Interface review of a minibinder against a bacterial helix-turn-helix domain protein

A phenylalanine stood out at this site, an aromatic ring among the aliphatic and polar side chains of the target's C-terminal helices. The target was a bacterial helix-turn-helix domain protein, possibly one domain of it.

Target sequence: MTEFQQQFSKRLKEIRIASGLSQEEFAEAVGVAPKTVSYWENGHNAISFNKLPVMANALGIPIYKLFVFTDSLTKNSNQDIMEFLSSMTEKERLTVLAVIKAILMLK

Starting binder, 67 residues in three helices: SDADEDRRQRRLLRRFLRTLRRILRLIKAGKTGSAAFARNFARARRIVAGLRGSPEIMALLERAVNN

Co-folded model of the target and the binder:
Amino acid sequence: MTEFQQQFSKRLKEIRIASGLSQEEFAEAVGVAPKTVSYWENGHNAISFNKLPVMANALGIPIYKLFVFTDSLTKNSNQDIMEFLSSMTEKERLTVLAVIKAILMLK
Amino acid sequence: SDADEDRRQRRLLRRFLRTLRRILRLIKAGKTGSAAFARNFARARRIVAGLRGSPEIMALLERAVNN
Repeated sequence: MTEFQQQFSKRLKEIRIASGLSQEEFAEAVGVAPKTVSYWENGHNAISFNKLPVMANALGIPIYKLFVFTDSLTKNSNQDIMEFLSSMTEKERLTVLAVIKAILMLK
Repeated sequence: SDADEDRRQRRLLRRFLRTLRRILRLIKAGKTGSAAFARNFARARRIVAGLRGSPEIMALLERAVNN
């Protein structure tokens, strides 16, 4: 399991709990099985790029907050990323994520 | 020095984010076939190779790739 997957899974769980949603309630709002949410939060499955908007909507947050990790080692980097994303629309943030995928030449 | 490396990593991060913003503008203008797009795309790839030990950047890069 990659460090990114661990960080994202931890962040997702933190936001879900803060929003007061159970795994079942969150799964219903996103349109997936509760087991799928459990897999996401434990880092077992990659999350589809097209699921980000519905996840953010269900959690009542802007998409960029899914990428604000609380690891103290990266505090300054988190701030720079938050400022970068905060000036963008939700659609623009999704485009930036697609661009990053292309830059890395990965599936 | 750890402080010097931290400053270097933050400078690389800021350059990467600025380059992404330029790429976004070129996409919105329909210029993905332009020389400017190719230059900025290559620049972003060079910068990302130097971004090590930054969990947030790695998180962004991995996130985009997995979907």

All structures were computer-generated, and every effect on binding was predicted from them rather than measured.

At the start, binder helix 1 laid L17, L20 and R21 against that phenylalanine, F84, while its R14 and K28 formed salt bridges with target D80 and E92. Helix 2 covered target I103, and helix 3 reached target I81, L97 and I100. Each trial made substitutions in the template, the best binder up to that point.

1. L to Y at position 17, I to V at 27 and L to G at 60 gave a large predicted loss. The original residues had touched target D80 and F84, T95, and I81, respectively. The variant could not be placed reliably, so crowding by tyrosine and helix weakening by glycine remained only possible explanations.

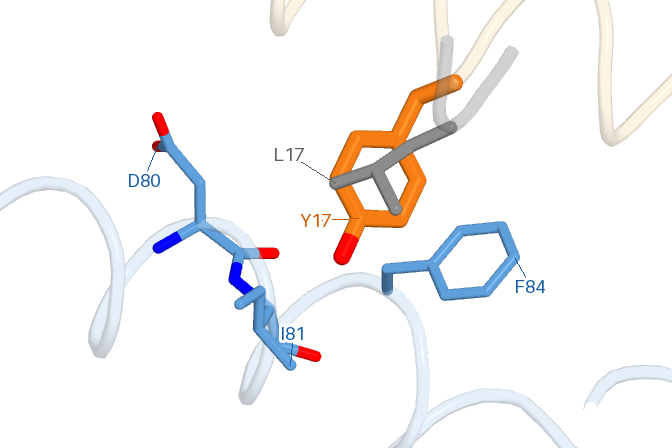
L to Y at 17 overlaid on the template pose near target D80, I81 and F84, with the old side chain gray, the new one orange and target residues blue. The close-ups each come from a single predicted structure, whose polar contacts are dashed; some don't hold up in repeat predictions, and the text doesn't count them.

2. R to V at position 63, A to Y at 64 and V to Q at 65 left the prediction about level. V63 picked up target I63 and F67, Y64 exchanged target L97 for L85 and R93, and position 65 still lacked a steady partner. The new packing brought no net advantage, and the template stayed.

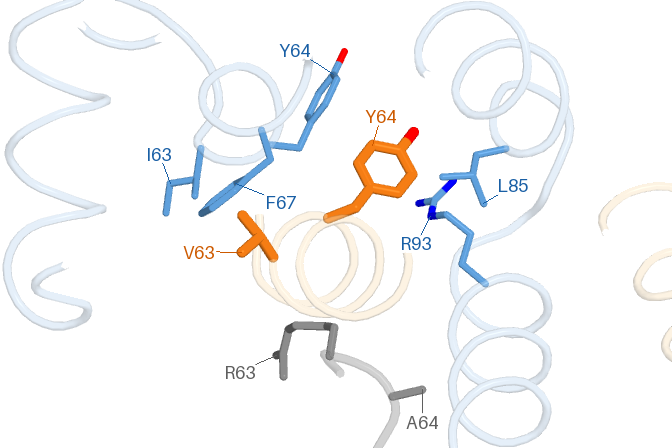
R to V at 63 and A to Y at 64, with target I63, F67, L85 and R93.

3. With A to G at position 59, L to Q at 60 and R to F at 63, expected affinity hardly changed. In a shifted pose, Q60 kept the contact with target I81 and hydrogen-bonded to N78. F63 met target Y64, and G59 grazed target F67. A polar residue thus seemed tolerable at 60, though nothing was carried forward.

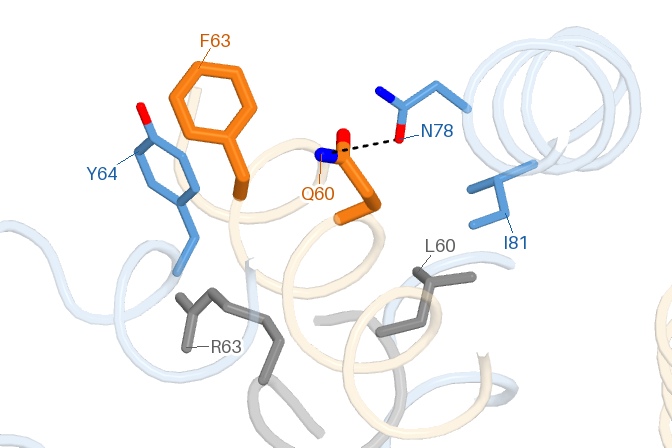
L to Q at 60 and R to F at 63, with target Y64, N78 and I81.

4. L to Y at position 17, I to R at 27 and N to L at 67 came out far behind in the prediction. No dependable binding arrangement emerged. Tyrosine at 17 was shared with trial 1, suggesting that the space beside target D80 and F84 suited leucine better, but both trials also replaced binder I27, the partner of target T95.

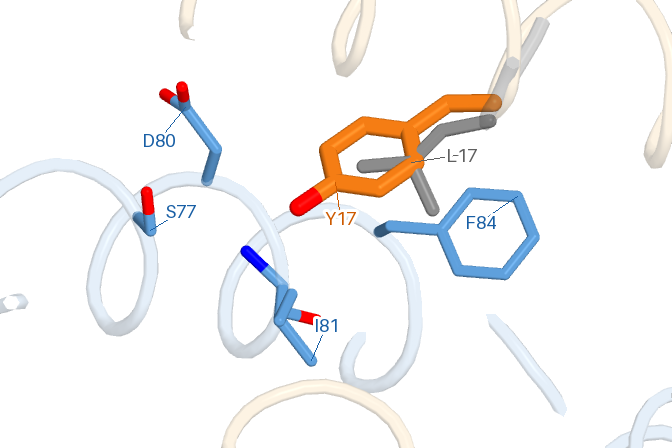
L to Y at 17 on the template pose, beside target S77, D80, I81 and F84.

5. A to G at position 59, alone, made no appreciable predicted difference. Glycine only brushed target I81. Elsewhere, binder I57 gained target L104 and binder A64 gained target R93, which was not enough to replace the template.

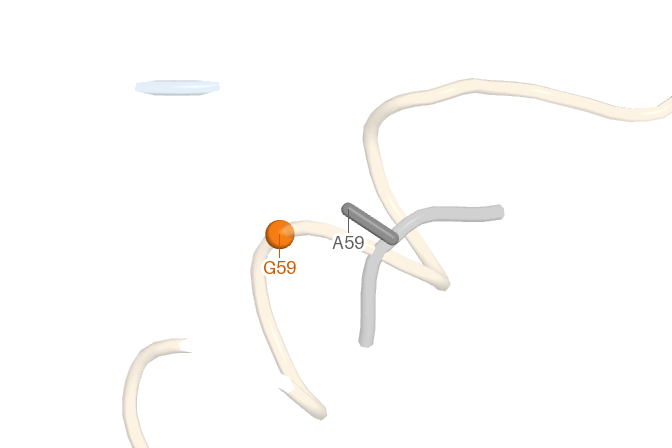
A to G at 59, with no target residue close enough to draw.

6. R to Y at position 14, I to W at 57 and N to Y at 67 were predicted to diminish binding sharply. The variant's placement was uncertain. Tyrosine could not reproduce the salt bridge from R14 to target D80, and tryptophan may have been too bulky beside target I81. Neither effect was isolated.

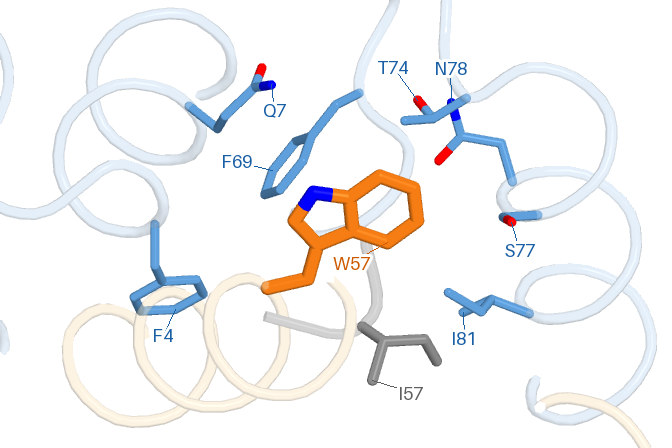
I to W at 57 on the template pose, among target F4, T74, S77, N78 and I81.

7. After R to D at position 10, L to K at 24 and A to Y at 64, the modelled interface deteriorated severely. No reliable pose remained. Y64 had been tolerated in trial 2, so suspicion fell on the others. Lysine put a charge where L24 had nestled against target M88, E92 and T95, while aspartate, replacing the partner of target N76, may have repelled nearby D80.

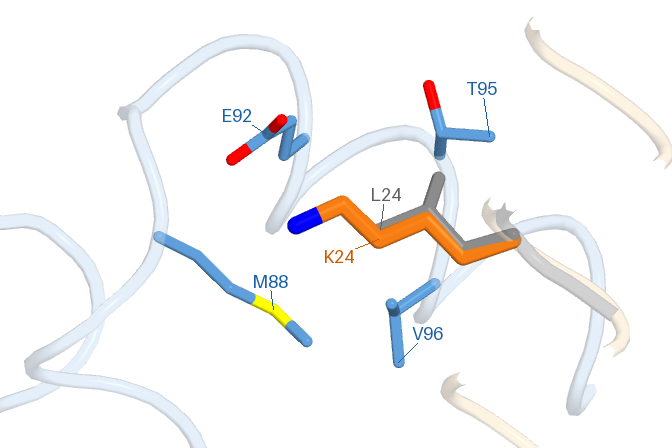
L to K at 24 on the template pose, with target M88, E92, T95 and V96.

8. A large predicted loss followed R to F at position 45, V to I at 48 and L to A at 61. In the template, R45 and V48 had covered target I103, and L61 had met target I100. Reshaping these contacts together may have spoiled the hydrophobic fit, but the variant's pose was too uncertain to tell.

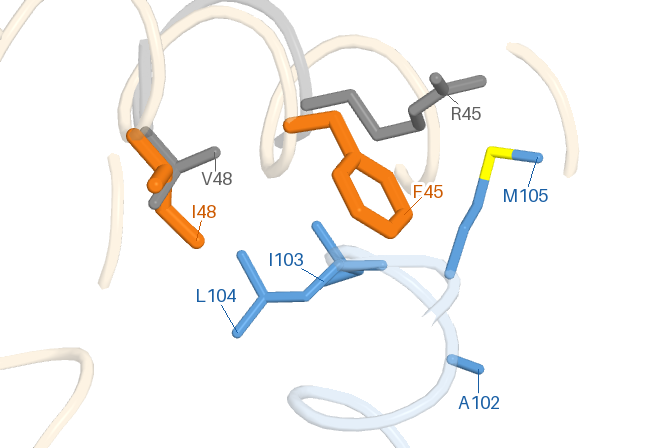
R to F at 45 and V to I at 48 on the template pose, with target A102, I103 and L104.

9. R to K at position 45, E to R at 56 and R to F at 63 came out ahead in the prediction, and all three entered the template. The pose shifted. K45 stayed on target I103, R56 lightly touched target T74 and N78 where glutamate had rested on S77 and I81, and F63 had no steady partner. These contacts did not explain the gain.

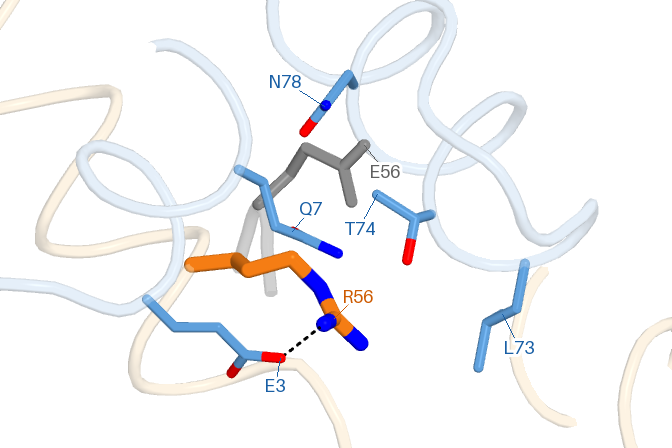
E to R at 56, with target E3, L73, T74 and N78.

10. L to P at position 13, L to Y at 20 and A to R at 64 were expected to reduce affinity greatly. L13 had lain against target S77 and I81, and L20 against target F84 and I100. Proline probably disturbed helix 1, and tyrosine may have overfilled a nonpolar space, although no trustworthy pose was available to check.

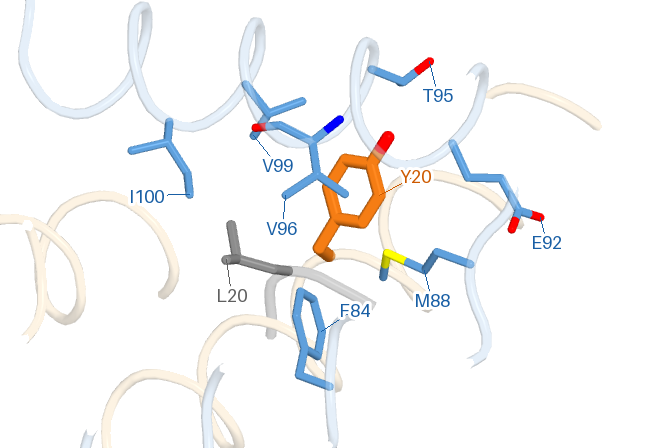
L to Y at 20 on the template pose, with target F84, V96, V99 and I100.

11. F to L at position 16, L to P at 20 and R to W at 21 produced a steep predicted loss. The binder found no convincing position. F16 had touched target I103, while L20 and R21 both met target F84. Proline, lacking the backbone NH that a helix needs, was a plausible cause but was not tested alone.

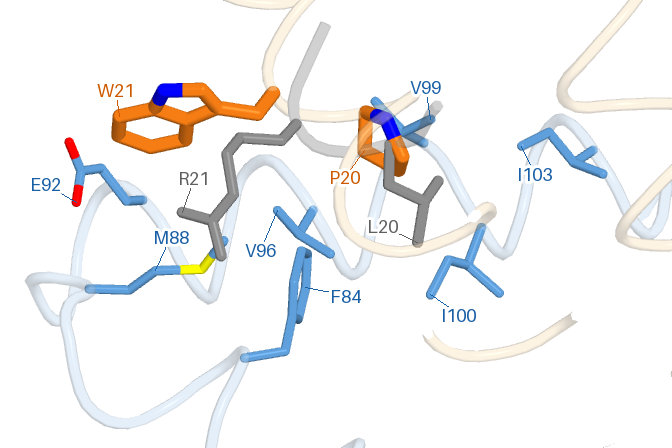
L to P at 20 and R to W at 21 on the template pose, with target F84, M88 and I100.

12. R to D at position 46 was essentially neutral in the prediction and was not kept. Neither side chain steadily engaged the target, which probably explained why reversing the charge mattered so little.

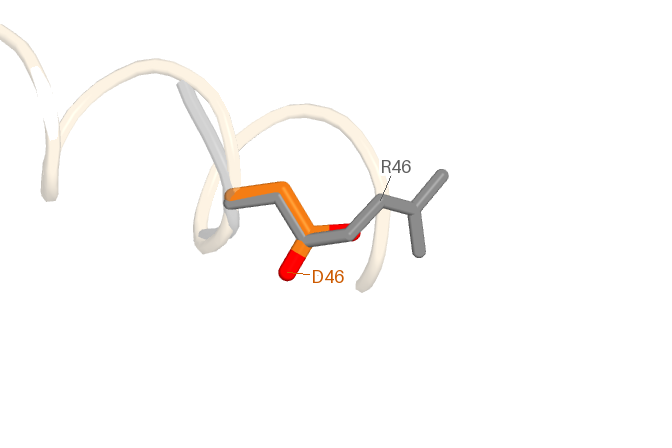
R to D at 46, with no target residue within drawing range.

13. With V to A at position 65, the modelled interface improved, and the variant became the template. Valine had by then been touching target R93, L94 and L97, whereas alanine met K101 in a shifted pose. Binder F16, L17 and L24 gained target I100, I81 and V96, respectively, while helix 2 lost contacts with target A102 and I103. The benefit may have come from this overall reseating.

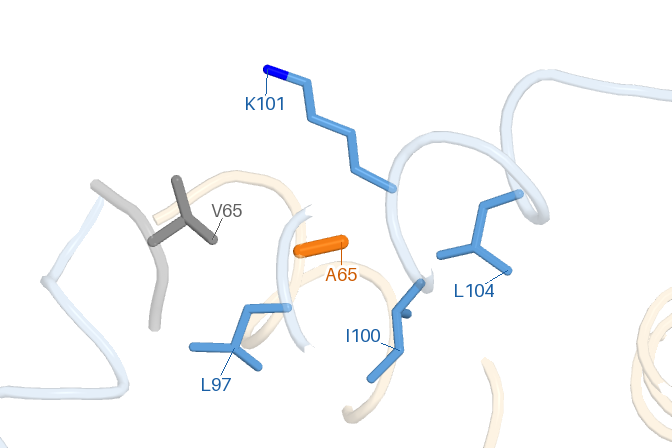
V to A at 65, with target L97, I100, K101 and L104.

14. Q to M at position 9, R to D at 46 and A to V at 65 were predicted to boost binding, and all were carried forward. The restored valine kept target K101 and added L97 and I100, a different setting from the one it had left. Binder L13 and L20 gained target I81 and V96 as binder L17 and L24 lost them. M9 and D46 had no steady partners, yet valine could not take sole credit, having been bettered by alanine one trial earlier.

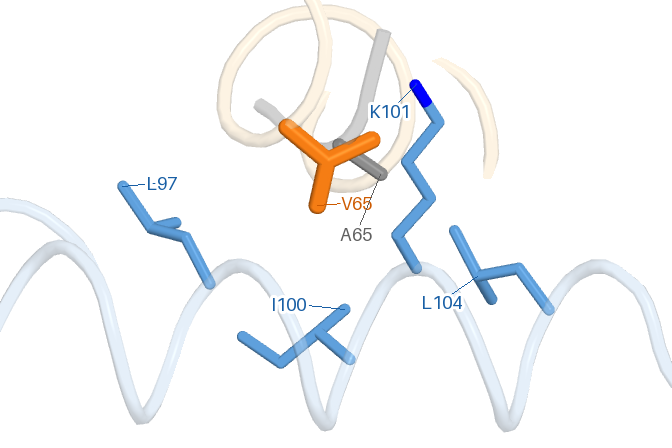
A to V at 65, with target L97, I100, K101 and L104.

15. R to F at position 52, L to W at 61 and V to N at 65 fell far behind in the prediction. No credible pose was found. Phenylalanine could not supply the hydrogen bonds from R52 to the target backbone at L104 and L106. Tryptophan may also have crowded target I81, and asparagine may have suited the nonpolar target L97 and I100 poorly.

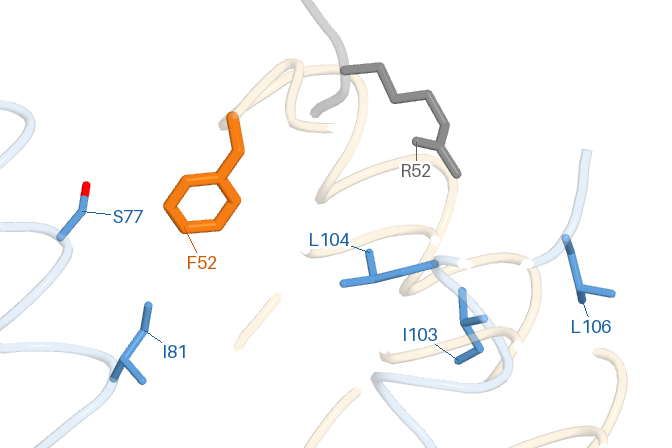
R to F at 52 on the template pose, with target I103, L104 and L106.

16. R to F at position 56, by itself, caused a large predicted loss. In the template, R56 had come to lie against target L73 and form a salt bridge with D71. Phenylalanine met target F4 instead, and binder K28 and L60 lost their packing against target E92 and T74. The arginine's charge and reach probably helped hold the binder in place.

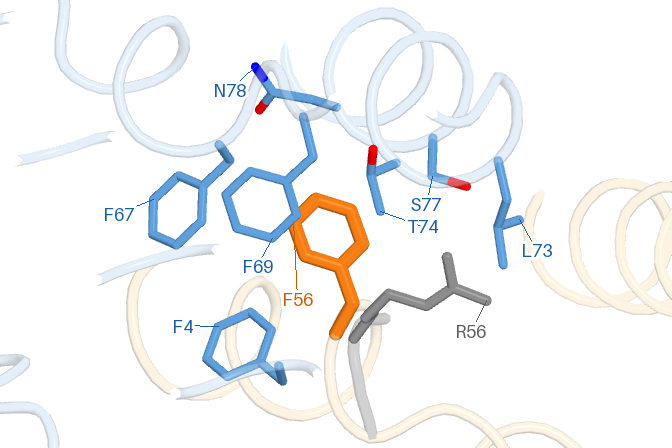
R to F at 56, with target F4, F69, L73 and T74.

17. V to A at position 48, R to E at 56 and V to A at 65 were expected to reduce affinity markedly. A48 only skimmed target I103, where valine had covered I103 and L104. E56 met target E3 and lacked the bridge to D71, and A65 lost target L97. The change at 56 echoed trial 16, but thinner hydrophobic packing could also have contributed.

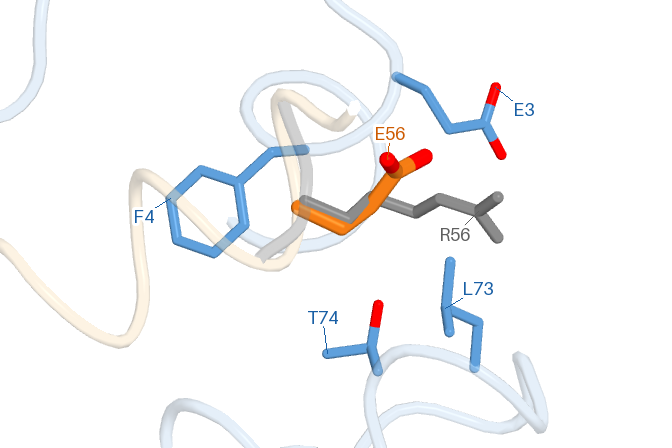
R to E at 56, with target E3, F4, L73 and T74.

The best design was that of trial 14, which came out far ahead of the start in the prediction. It carried Q to M at position 9, R to K at 45, R to D at 46, E to R at 56 and R to F at 63.

Final sequence: SDADEDRRMRRLLRRFLRTLRRILRLIKAGKTGSAAFARNFARAKDIVAGLRGSPRIMALLEFAVNN

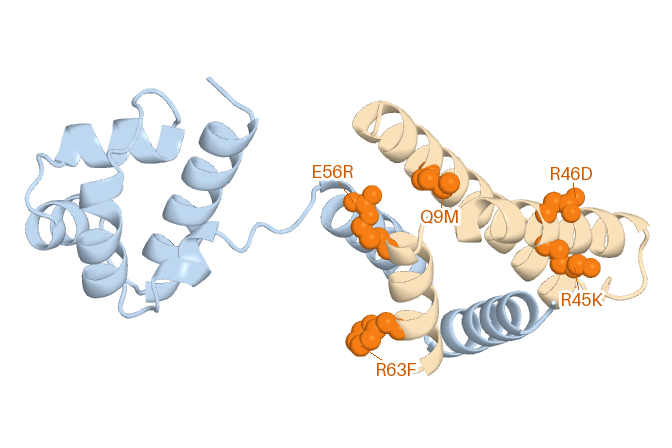
The final complex, with the target pale blue, the binder pale orange and side chains that differ from the start as orange spheres.

Overall, the predictions favored an unbroken binder helix 1 with leucines at 13, 17, 20 and 24, facing the hydrophobic surface of target I81, F84, M88, V96 and I100. Aliphatic residues at binder 48, 61 and 65 extended that cover, though the preferred size at 65 depended on context. Around this core, the favored design used long basic side chains: R10 and R14 for target D80, K28 for target E92, R52 for the target backbone, and R56 for target D71. Of these, only R56 was tested alone. The predictions disfavored replacing it with phenylalanine and, on the weaker evidence of combined substitutions, proline in helix 1, larger aromatics at 17, 20, 57 or 61, and a charge at 24.